Mutating a minibinder against a Rhodanobacteraceae DUF1566 protein

The surface that the binder covers on this target, a DUF1566 domain-containing protein from Rhodanobacteraceae, is made of strands and neighbouring loops, with aromatic and aliphatic side chains set among small polar ones. The binder is a helical miniprotein of 69 residues. All structures and binding effects described here are computed, and none has been measured.

Target sequence: MTHFTKITAAGKPARVNAKAHAAVIDQRTGLMWTAKDVGTATFANAPTLIDDLNAKAFAGFTDWRLPTLQELFGIADHSRISPAIDTAAFPSCKGGWYWSSTVYASSPSDYAWLVSFYLGSAHCDLQGSVGRVRAVRSVSSPASGQ

Starting binder: SKKYSPEIRKQVKEKAKDMDDEELYDFALDAAKAGAEILLEDIIEVAKKKGYSEDVIKALEDLRDEYFQ

Predicted complex (target, then binder):
């Protein structure tokens, strides 16, 4: 199942067989994702990784953010495991636990949600734990008459 | 009871063989939190056959006991 369009480091659509890509667009959702992890951090420090990505205008964009739980869960591929993700779109992912921006409603100061790409499952952990970070942005629709 | 296809169980066992201690523990914890007792048992079986340290095997068995006891 391939609904990802590869994006070059210049922010342009890449060929299907591109050897390296900076990002992918999920055609199902209109979300663009970094192809590689942006780093590891505690929940509190994850925004610093996102700020660095935006400061350097990664792939020509400056509106990168931490994904919500729903968004992050949306790129899991439950037809496979370890990693439970499309590895052509996300070639360096081997699994691991990725922070979402969604805090745990029962203890929002202490816990936040992660998605594991070992099995594609969602779990809470203490915000002081270290997790992986992958950035997302919303793709704007092209103007009419383009 | 929760069931998993033979293909998923095979993938779990094959992936576990190539993991280092930290990766293996994270994989096992994911299975435990997901309620996947049989997958956690598959991971423990592989760890024993591959000769992971007794400390690692104990940590995995402690996870099984914590989540499924």
């Amino acid at each position: 199942m391939t609904h990802f369009t590869k994006i070059t480091a210049a922010g342009k659509p890449a060929r299907v067989n591109a050897k390296a890509h900076a990002a992918v667009i999920d055609q199902r959702t209109g979300l663009m994702w970094t192809a590689k992890d942006v780093g590891t951090a505690t929940f509190a420090n994850a925004p610093t990784l996102i700020d660095d990505l935006n400061a350097k205008a990664f792939a020509g964009f400056t509106d990168w953010r931490l994904p919500t739980l729903q968004e992050l869960f949306g790129i899991a591929d439950h037809s496979r495991i370890s990693p439970a993700i499309d590895t052509a779109a996300f070639p360096s992912c081997k699994g691991g636990w990725y922070w979402s921006s969604t805090v745990y409603a029962s203890s929002p100061s202490d816990y936040a949600w992660l998605v594991s790409f070992y099995l594609g499952s969602a779990h809470c952990d203490l915000q002081g734990s270290v997790g992986r970070v992958r950035a997302v942005r919303s793709v704007s629709s092209p103007a009419s008459g383009q | 009871s929760k069931k998993y296809s033979p293909e998923i169980r095979k993938q779990v066992k094959e992936k576990a063989k190539d993991m280092d201690d930290e990766e293996l523990y994270d994989f096992a914890l994911d299975a435990a939190k997901a309620g996947a007792e049989i997958l956690l048992e598959d991971i423990i079986e592989v760890a024993k056959k591959k000769g992971y340290s007794e400390d690692v095997i104990k940590a995995l068995e402690d996870l099984r006991d914590e989540y499924f006891q």

The target's strands contribute Trp97, Ser116, Gly120, Ser121, Ala122 and His123 to the site, and its loops contribute Ile81, Ser82, Pro83, Lys94, Phe117, Tyr118 and Leu119. Every mutation is made in the binder, on the running best. At first that is the starting design, which the modelling cannot place on the target with confidence.

Mutant 1. Is it correct to say that Q11M outperforms the running best in binding the target? Prediction: Incorrect; the two are about on par. Methionine replaces a polar amide in helix 1 and rests against the target's Ile81, a reasonable hydrophobic pairing. That contact brings no clear advantage, and the starting design stays.

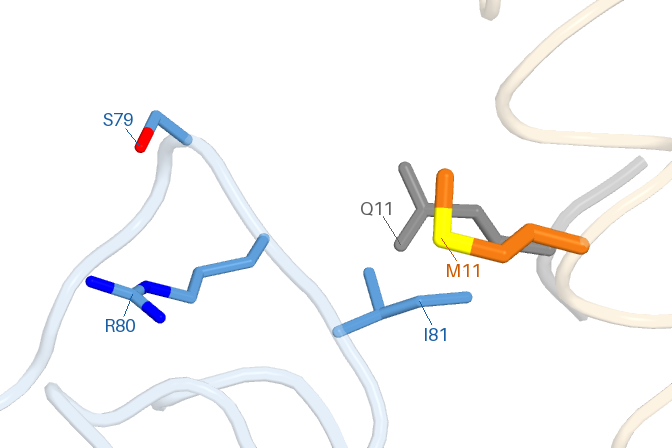
Q11M near the target's Ser79, Arg80 and Ile81, with the old side chain in gray, the new one in orange and target residues in blue. Dashes in these pictures mark polar contacts in a single prediction; the description keeps to bonds found in a majority of the models.

Mutant 2. Is V56L worse at binding the target than the running best? Prediction: No, it is roughly equivalent. The mutation slightly enlarges a hydrophobic side chain in helix 4. The binder's placement is uncertain with either residue, so there are no contacts to interpret.

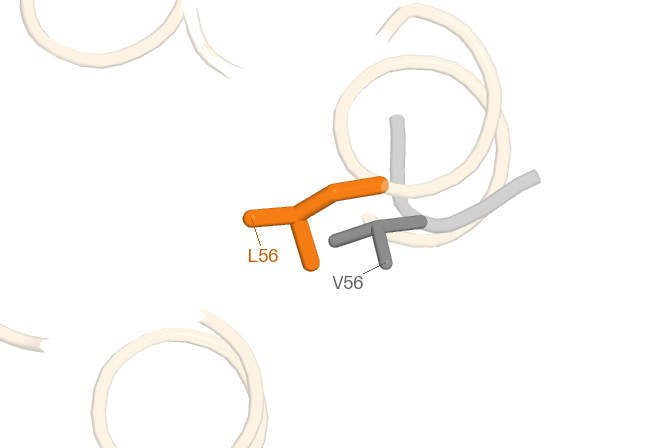
V56L, with no target residue close enough to be drawn.

Mutant 3. What consequence does K33R have for binding? Prediction: Little or none. Arg33, in helix 2, lies against the target's Trp97 and His123 and forms a salt bridge with its Asp125. Arginine suits aromatic and acidic neighbours, yet the mutant does about as well as the start and is not kept.

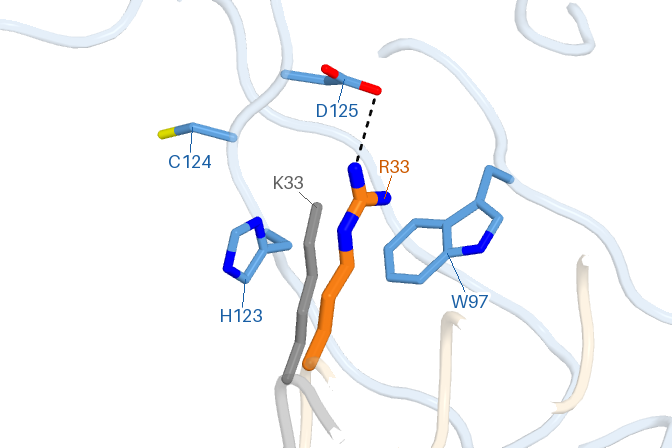
K33R beside the target's Trp97, His123, Cys124 and Asp125.

Mutant 4. Does A34S leave binding intact? Prediction: Yes, and it greatly improves it. The binder now has a well-defined placement, in which Ser34 of helix 2 hydrogen-bonds to the target's Ser121 and His123. Serine adds only a hydroxyl to alanine, which plausibly lets it engage these polar strand residues without crowding them. This mutant becomes the running best.

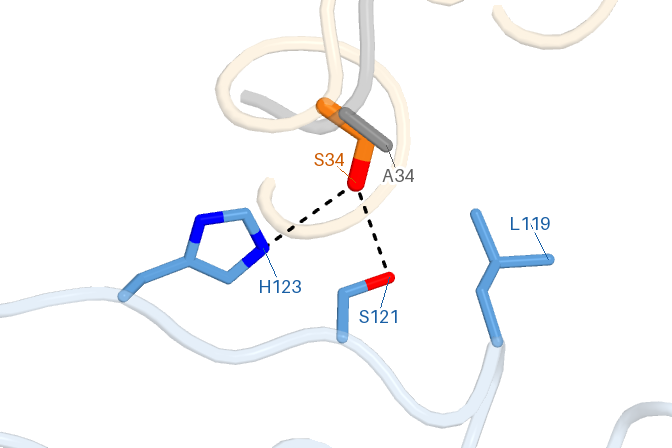
A34S beside the target's Leu119, Ser121 and His123.

Mutant 5. Is it correct to say that F27P outperforms the running best? Prediction: Incorrect; it underperforms by a wide margin. Phe27, in helix 2, sits against the target's Ser82, Tyr118 and Leu119, and with proline the binder has no reliable placement. Proline removes the aromatic ring and tends to disrupt helices, and either effect could be responsible.

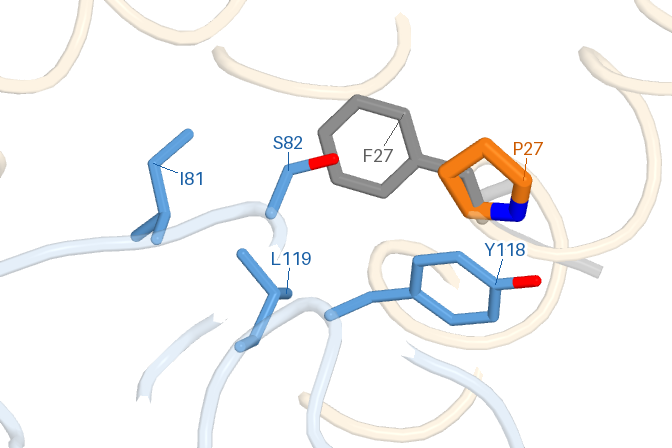
F27P with the target's Ile81, Ser82, Tyr118 and Leu119.

Mutant 6. Is A31Y worse at binding than the running best? Prediction: Yes, far worse. Ala31 of helix 2 only grazes the target's Leu119, and the tyrosine mutant cannot be placed confidently. A light contact need not mean spare room: the large ring probably keeps the helix from settling against the target.

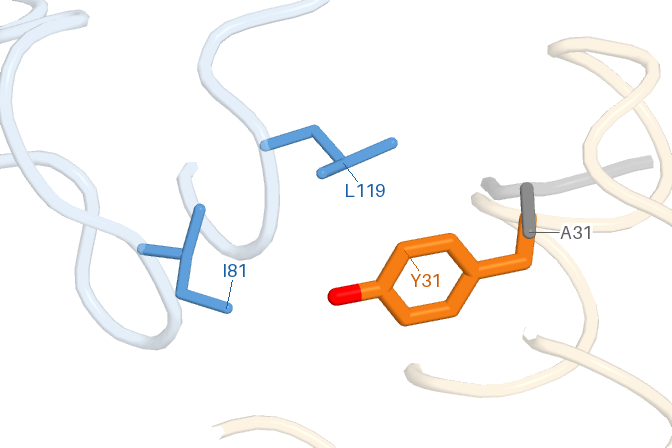
A31Y near the target's Ile81 and Leu119.

Mutant 7. What consequence do L29Q and K33R together have for binding? Prediction: Binding becomes weaker. In helix 2, Leu29 leans on the target's Trp97, which Gln29 hardly reaches. Arg33 keeps the lysine's contacts with the target's Trp97 and His123, adding a hydrogen bond to the Cys124 backbone and a salt bridge to Asp125. Since K33R alone is about neutral in the starting design, lost hydrophobic contact at position 29 is the likelier cause, though L29Q is not tested alone.

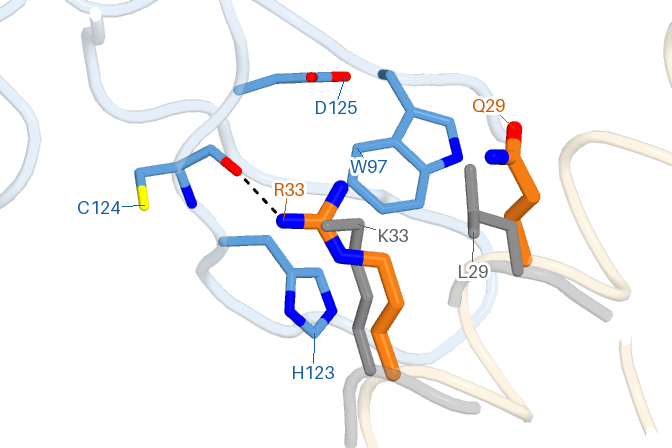
L29Q and K33R with the target's Trp97, His123, Cys124 and Asp125.

Mutant 8. Do F27E and D30N together leave binding intact? Prediction: No, they severely impair it. In the running best, Asp30 of helix 2 nestles among the target's Trp97, Ser116, Tyr118 and Leu119, hydrogen-bonding to Ser116, Ser121, His123 and the Leu119 backbone. The mutant neutralizes this residue, puts a charge where Phe27 meets the target's Tyr118 and Leu119, and loses its defined placement. Either change could be costly, and this pair cannot separate them.

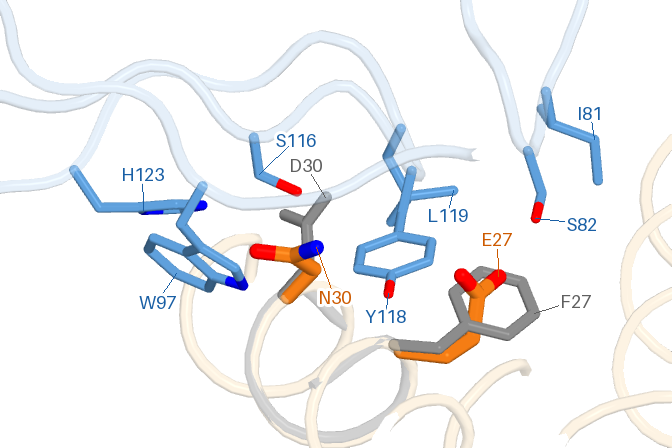
F27E and D30N, with the mutant laid onto the earlier design's pose, near the target's Trp97, Ser116, Tyr118, Leu119 and His123.

Mutant 9. Is it correct to say that K33F outperforms the running best? Prediction: Incorrect; it underperforms. Like the lysine, Phe33 contacts the target's Trp97 and His123, but nearby hydrogen bonds shift. The binder's Ser34 lets go of the target's Ser121 and His123, while its Asp30 trades His123 for the backbone of Gly120 and Ser121. The rigid ring may fit this spot less comfortably than a flexible, charged chain.

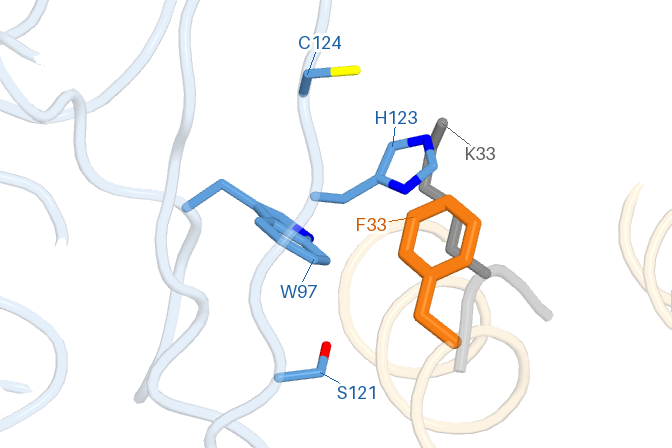
K33F beside the target's Trp97, Ser121, His123 and Cys124.

Mutant 10. Is the K15L and S34Y double mutant worse at binding than the running best? Prediction: Yes, much worse. Before the change, Lys15 of helix 1 touches the target's Ser82, and Ser34 bonds to its Ser121 and His123. Afterwards no dependable placement emerges. Tyrosine may be too bulky for a spot that suits serine, but the loss of the lysine could also contribute.

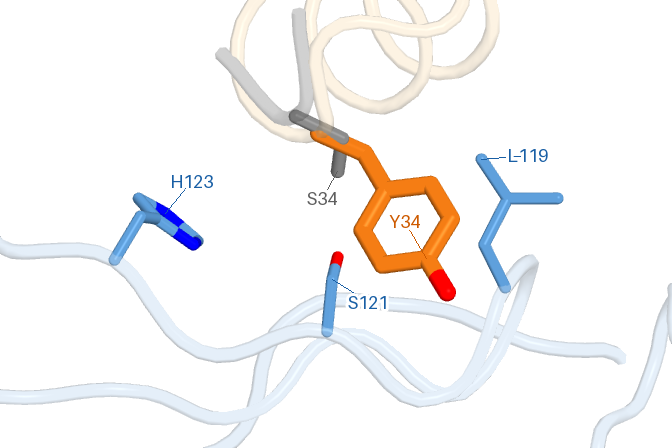
S34Y with the target's Leu119, Ser121 and His123.

Mutant 11. What consequence does D30E have for binding? Prediction: Binding becomes weaker. Glu30 keeps the charge and the hydrogen bonds to the target's Ser116, Ser121 and Leu119 backbone. It loses the bond to His123 but gains others to the backbone of Tyr118, Gly120 and Ser121. These contacts do not explain the decline; perhaps the longer side chain is harder to hold in place.

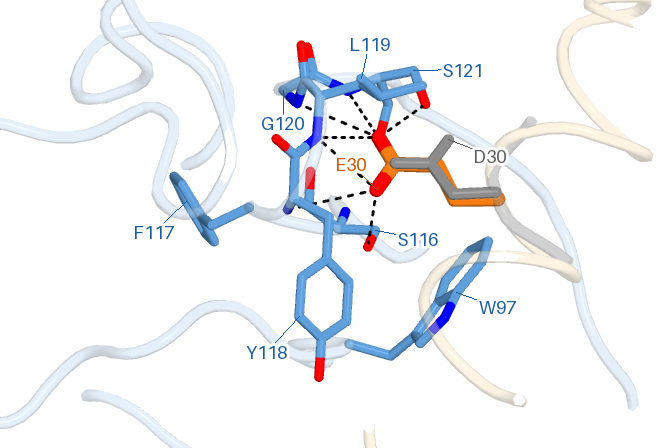
D30E among the target's Trp97 and residues Ser116 through Ser121.

Mutant 12. Do I8E and I43M together leave binding intact? Prediction: Yes, and they improve it. Ile8 of helix 1 only brushes the target's Ile81, whereas Glu8 rests against it. Position 43, in helix 3, has no lasting target contact with either residue. Elsewhere, the binder's Gln11 gains hydrogen bonds to the backbone of the target's Ile81 and Ser82, and its Lys15 gains one to the Lys94 backbone. Packing of the binder's Gln11 and Val12 on Ile81, and of its Asp26 on Tyr118, is lost. Helix 1 seems to settle differently, though neither mutation can be credited alone. Both join A34S in the new running best.

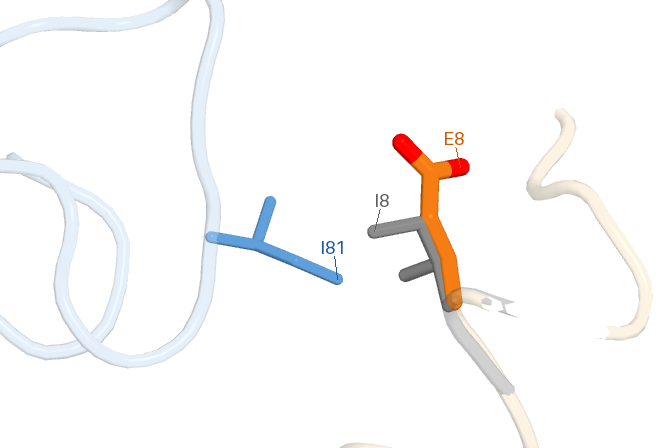
I8E beside the target's Ile81, with the old binder laid onto the new pose.

Mutant 13. Is it correct to say that M19L with D26W outperforms the running best? Prediction: Incorrect; it falls far short. Met19, in a binder loop, lies on the target's Tyr118, which the shorter leucine scarcely reaches. In helix 2, Trp26 still contacts the target's Trp97 but lacks the backbone hydrogen bond that Asp26 makes with it. The binder's Asp30 also loses its bond to the Tyr118 backbone. Poorer cover of the tyrosine and added bulk at position 26 are both possible causes.

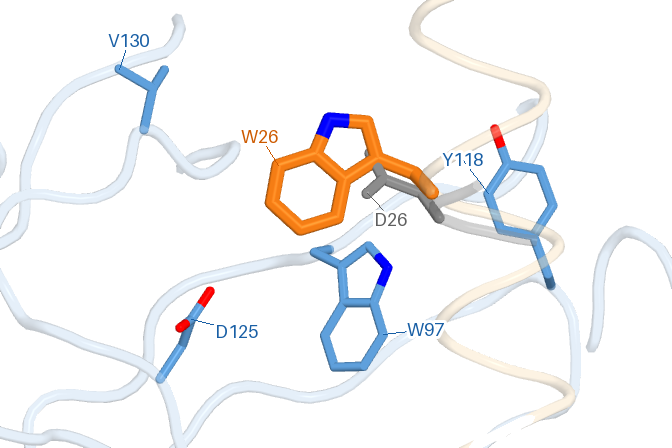
D26W with the target's Trp97, Tyr118, Asp125 and Val130.

Mutant 14. Is the L29I and S34I double mutant worse at binding than the running best? Prediction: Yes, far worse. Leu29 now contacts the target's Trp97 and His123, and Ile29 keeps only Trp97. Ser34 in the current model rests on the target's Leu119 without its earlier hydrogen bonds, and Ile34 touches the same residue. The binder's Gln11 and Lys15 lose their bonds to the target backbone, although its Val12 gains contact with Ile81 and its Asp30 a bond to His123. Branching close to the helix 2 backbone may shift the whole binder.

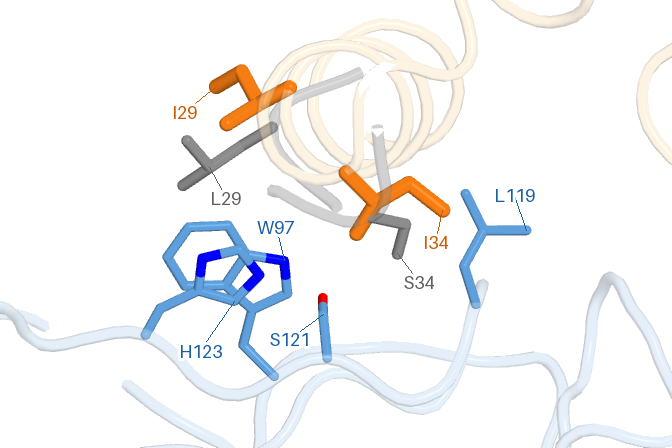
L29I and S34I with the target's Trp97, Leu119, Ser121 and His123.

Mutant 15. What consequence do K15A and S34I together have for binding? Prediction: Binding becomes much weaker. Lys15 stretches along the target's Ser82 and Tyr118 and bonds to the Lys94 backbone, while alanine retains only a faint touch on Ser82. Ile34, like the serine, meets the target's Leu119. The binder's Gln11 loses its hydrogen bonds, and its Leu29 leaves His123. S34I appears in both this mutant and the previous one, which makes it suspect, but it is never isolated.

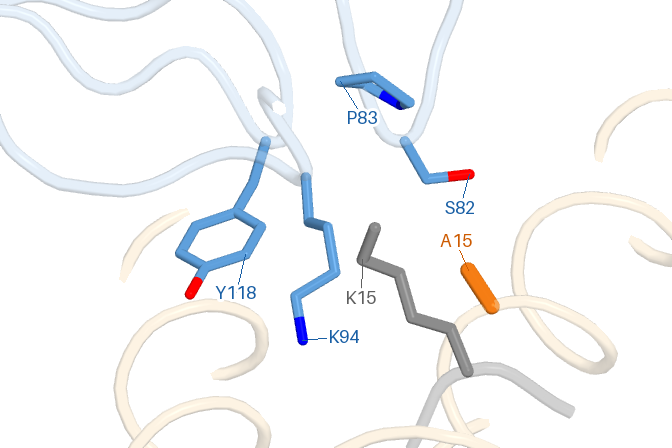
K15A with the target's Ser82, Pro83, Lys94 and Tyr118.

Mutant 16. Does D30N by itself leave binding intact? Prediction: No, it impairs it greatly. In the running best, Asp30 hydrogen-bonds to the target's Ser116 and Ser121 and to the backbone from Tyr118 through Ser121. Asn30 keeps the serine bonds but, along the backbone, holds only Leu119. The binder's Gln11 and Lys15 also lose their backbone bonds, and its new contacts, including a salt bridge from Glu23 to the target's Lys94, do not compensate. Asparagine is nearly the same size as aspartate, so the site probably needs a carboxylate, whose oxygens can both accept bonds from backbone NH groups.

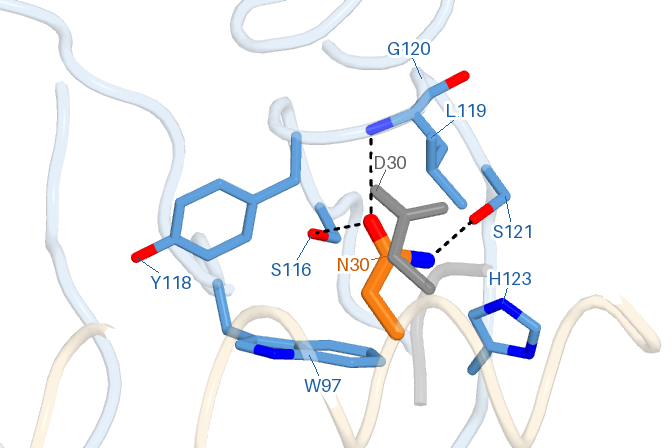
D30N among the target's Trp97, Ser116, Tyr118, Leu119, Gly120, Ser121 and His123.

Mutant 17. Is it correct to say that E23G outperforms the running best? Prediction: Incorrect; it underperforms. Position 23, in helix 2, only skims the target's Tyr118 with either residue, so contacts do not account for the result. Glycine may make the helix less stable, or the negative charge may be missed.

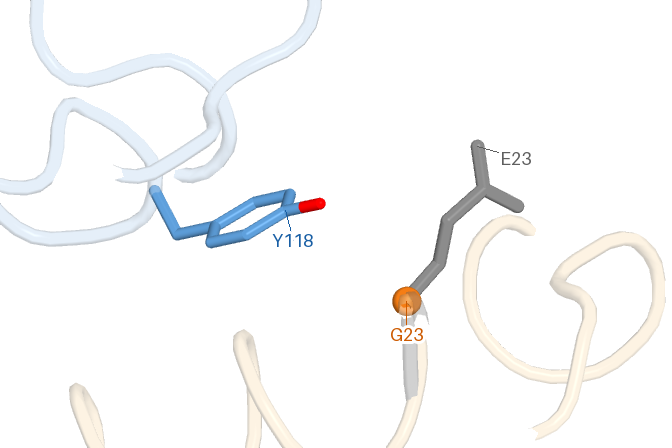
E23G near the target's Tyr118.

Mutant 18. Is the Q11M and L29S double mutant worse at binding than the running best? Prediction: Yes, by a large margin. Met11 touches the target's Ile81 but cannot reproduce the glutamine's bonds to the Ile81 and Ser82 backbone. Ser29 gives up the target's His123 and nearly all contact with Trp97, against which the binder's Lys33 now lies. The binder's Lys15 loses its hold on Lys94 and Tyr118, and its Asp30 loses the Tyr118 backbone bond. Q11M is about neutral in the starting design, but here it removes established bonds, so either mutation may matter.

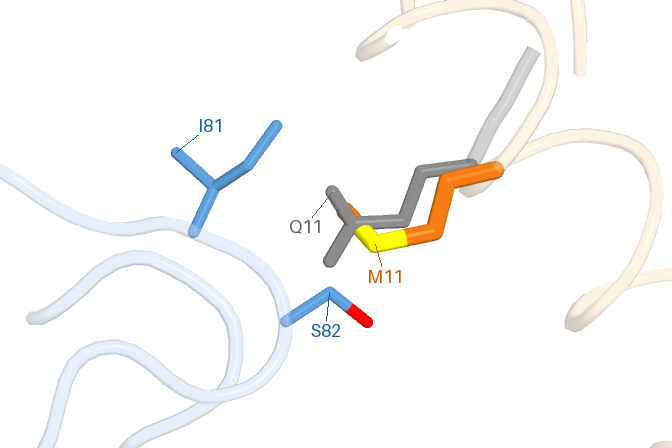
Q11M beside the target's Ile81 and Ser82.

Mutant 19. What consequence does A36M have for binding? Prediction: Binding becomes weaker. In the loop after helix 2, methionine makes the same marginal contact with the target's Leu119 as alanine. The binder's Asp26, Asp30 and Lys33 gain contacts with Tyr118, His123 and Trp97 respectively, but its Gln11 and Lys15 lose their bonds to the target backbone. The larger side chain may nudge the binder at the expense of helix 1, and it is not kept.

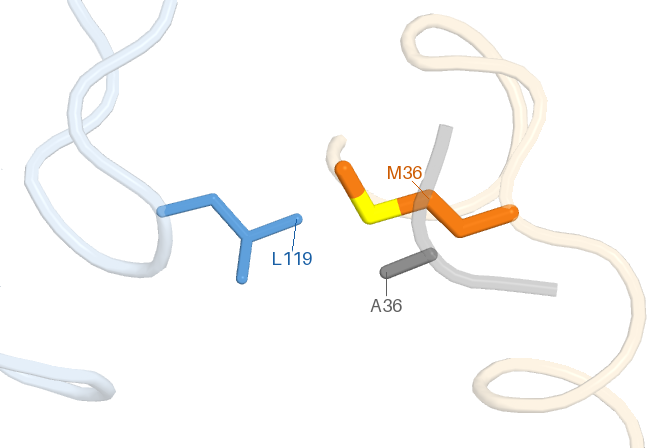
A36M near the target's Leu119.

The best design overall is mutant 12, carrying I8E, A34S and I43M. It is predicted to bind far better than the start, and its interface is modelled with confidence.

Final binder: SKKYSPEERKQVKEKAKDMDDEELYDFALDAAKSGAEILLEDMIEVAKKKGYSEDVIKALEDLRDEYFQ

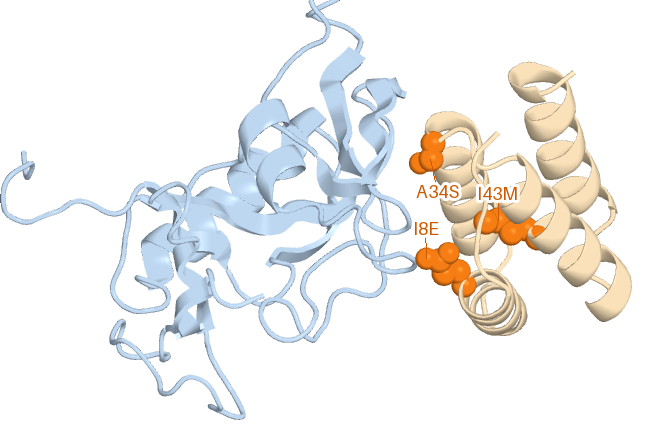
The whole final complex, with the target in pale blue, the binder in pale orange and the side chains that differ from the start as orange spheres.

What does this target want from a binder? The predictions favor a helix with aspartate at position 30, bonded to the target's Ser116, Ser121 and the backbone from Tyr118 through Ser121. Both charge and length appear to count, since glutamate fares worse and asparagine far worse. Around it, the favored design covers the target's large side chains: Phe27 meets Tyr118 and Leu119, Met19 meets Tyr118, Leu39 meets Leu119, Asp26 and Leu29 meet Trp97, and Leu29 and Lys33 meet His123. Positions 31, 34 and 36 appear to need small residues, with serine at 34 giving the large predicted gain even though its hydrogen bonds do not persist in the final model.

On helix 1, the predictions favor Gln11 and Lys15, long polar side chains that reach the target's loop backbone, in a design that carries Glu8 and Met43 together. They disfavor proline at 27, glycine at 23, phenylalanine at 33 and added bulk near the target's Leu119. Replacing Leu29 also looks unfavorable, though it is only tested alongside other mutations. An extra salt bridge or hydrogen bond is no assurance of better predicted binding, especially when existing contacts are given up for it.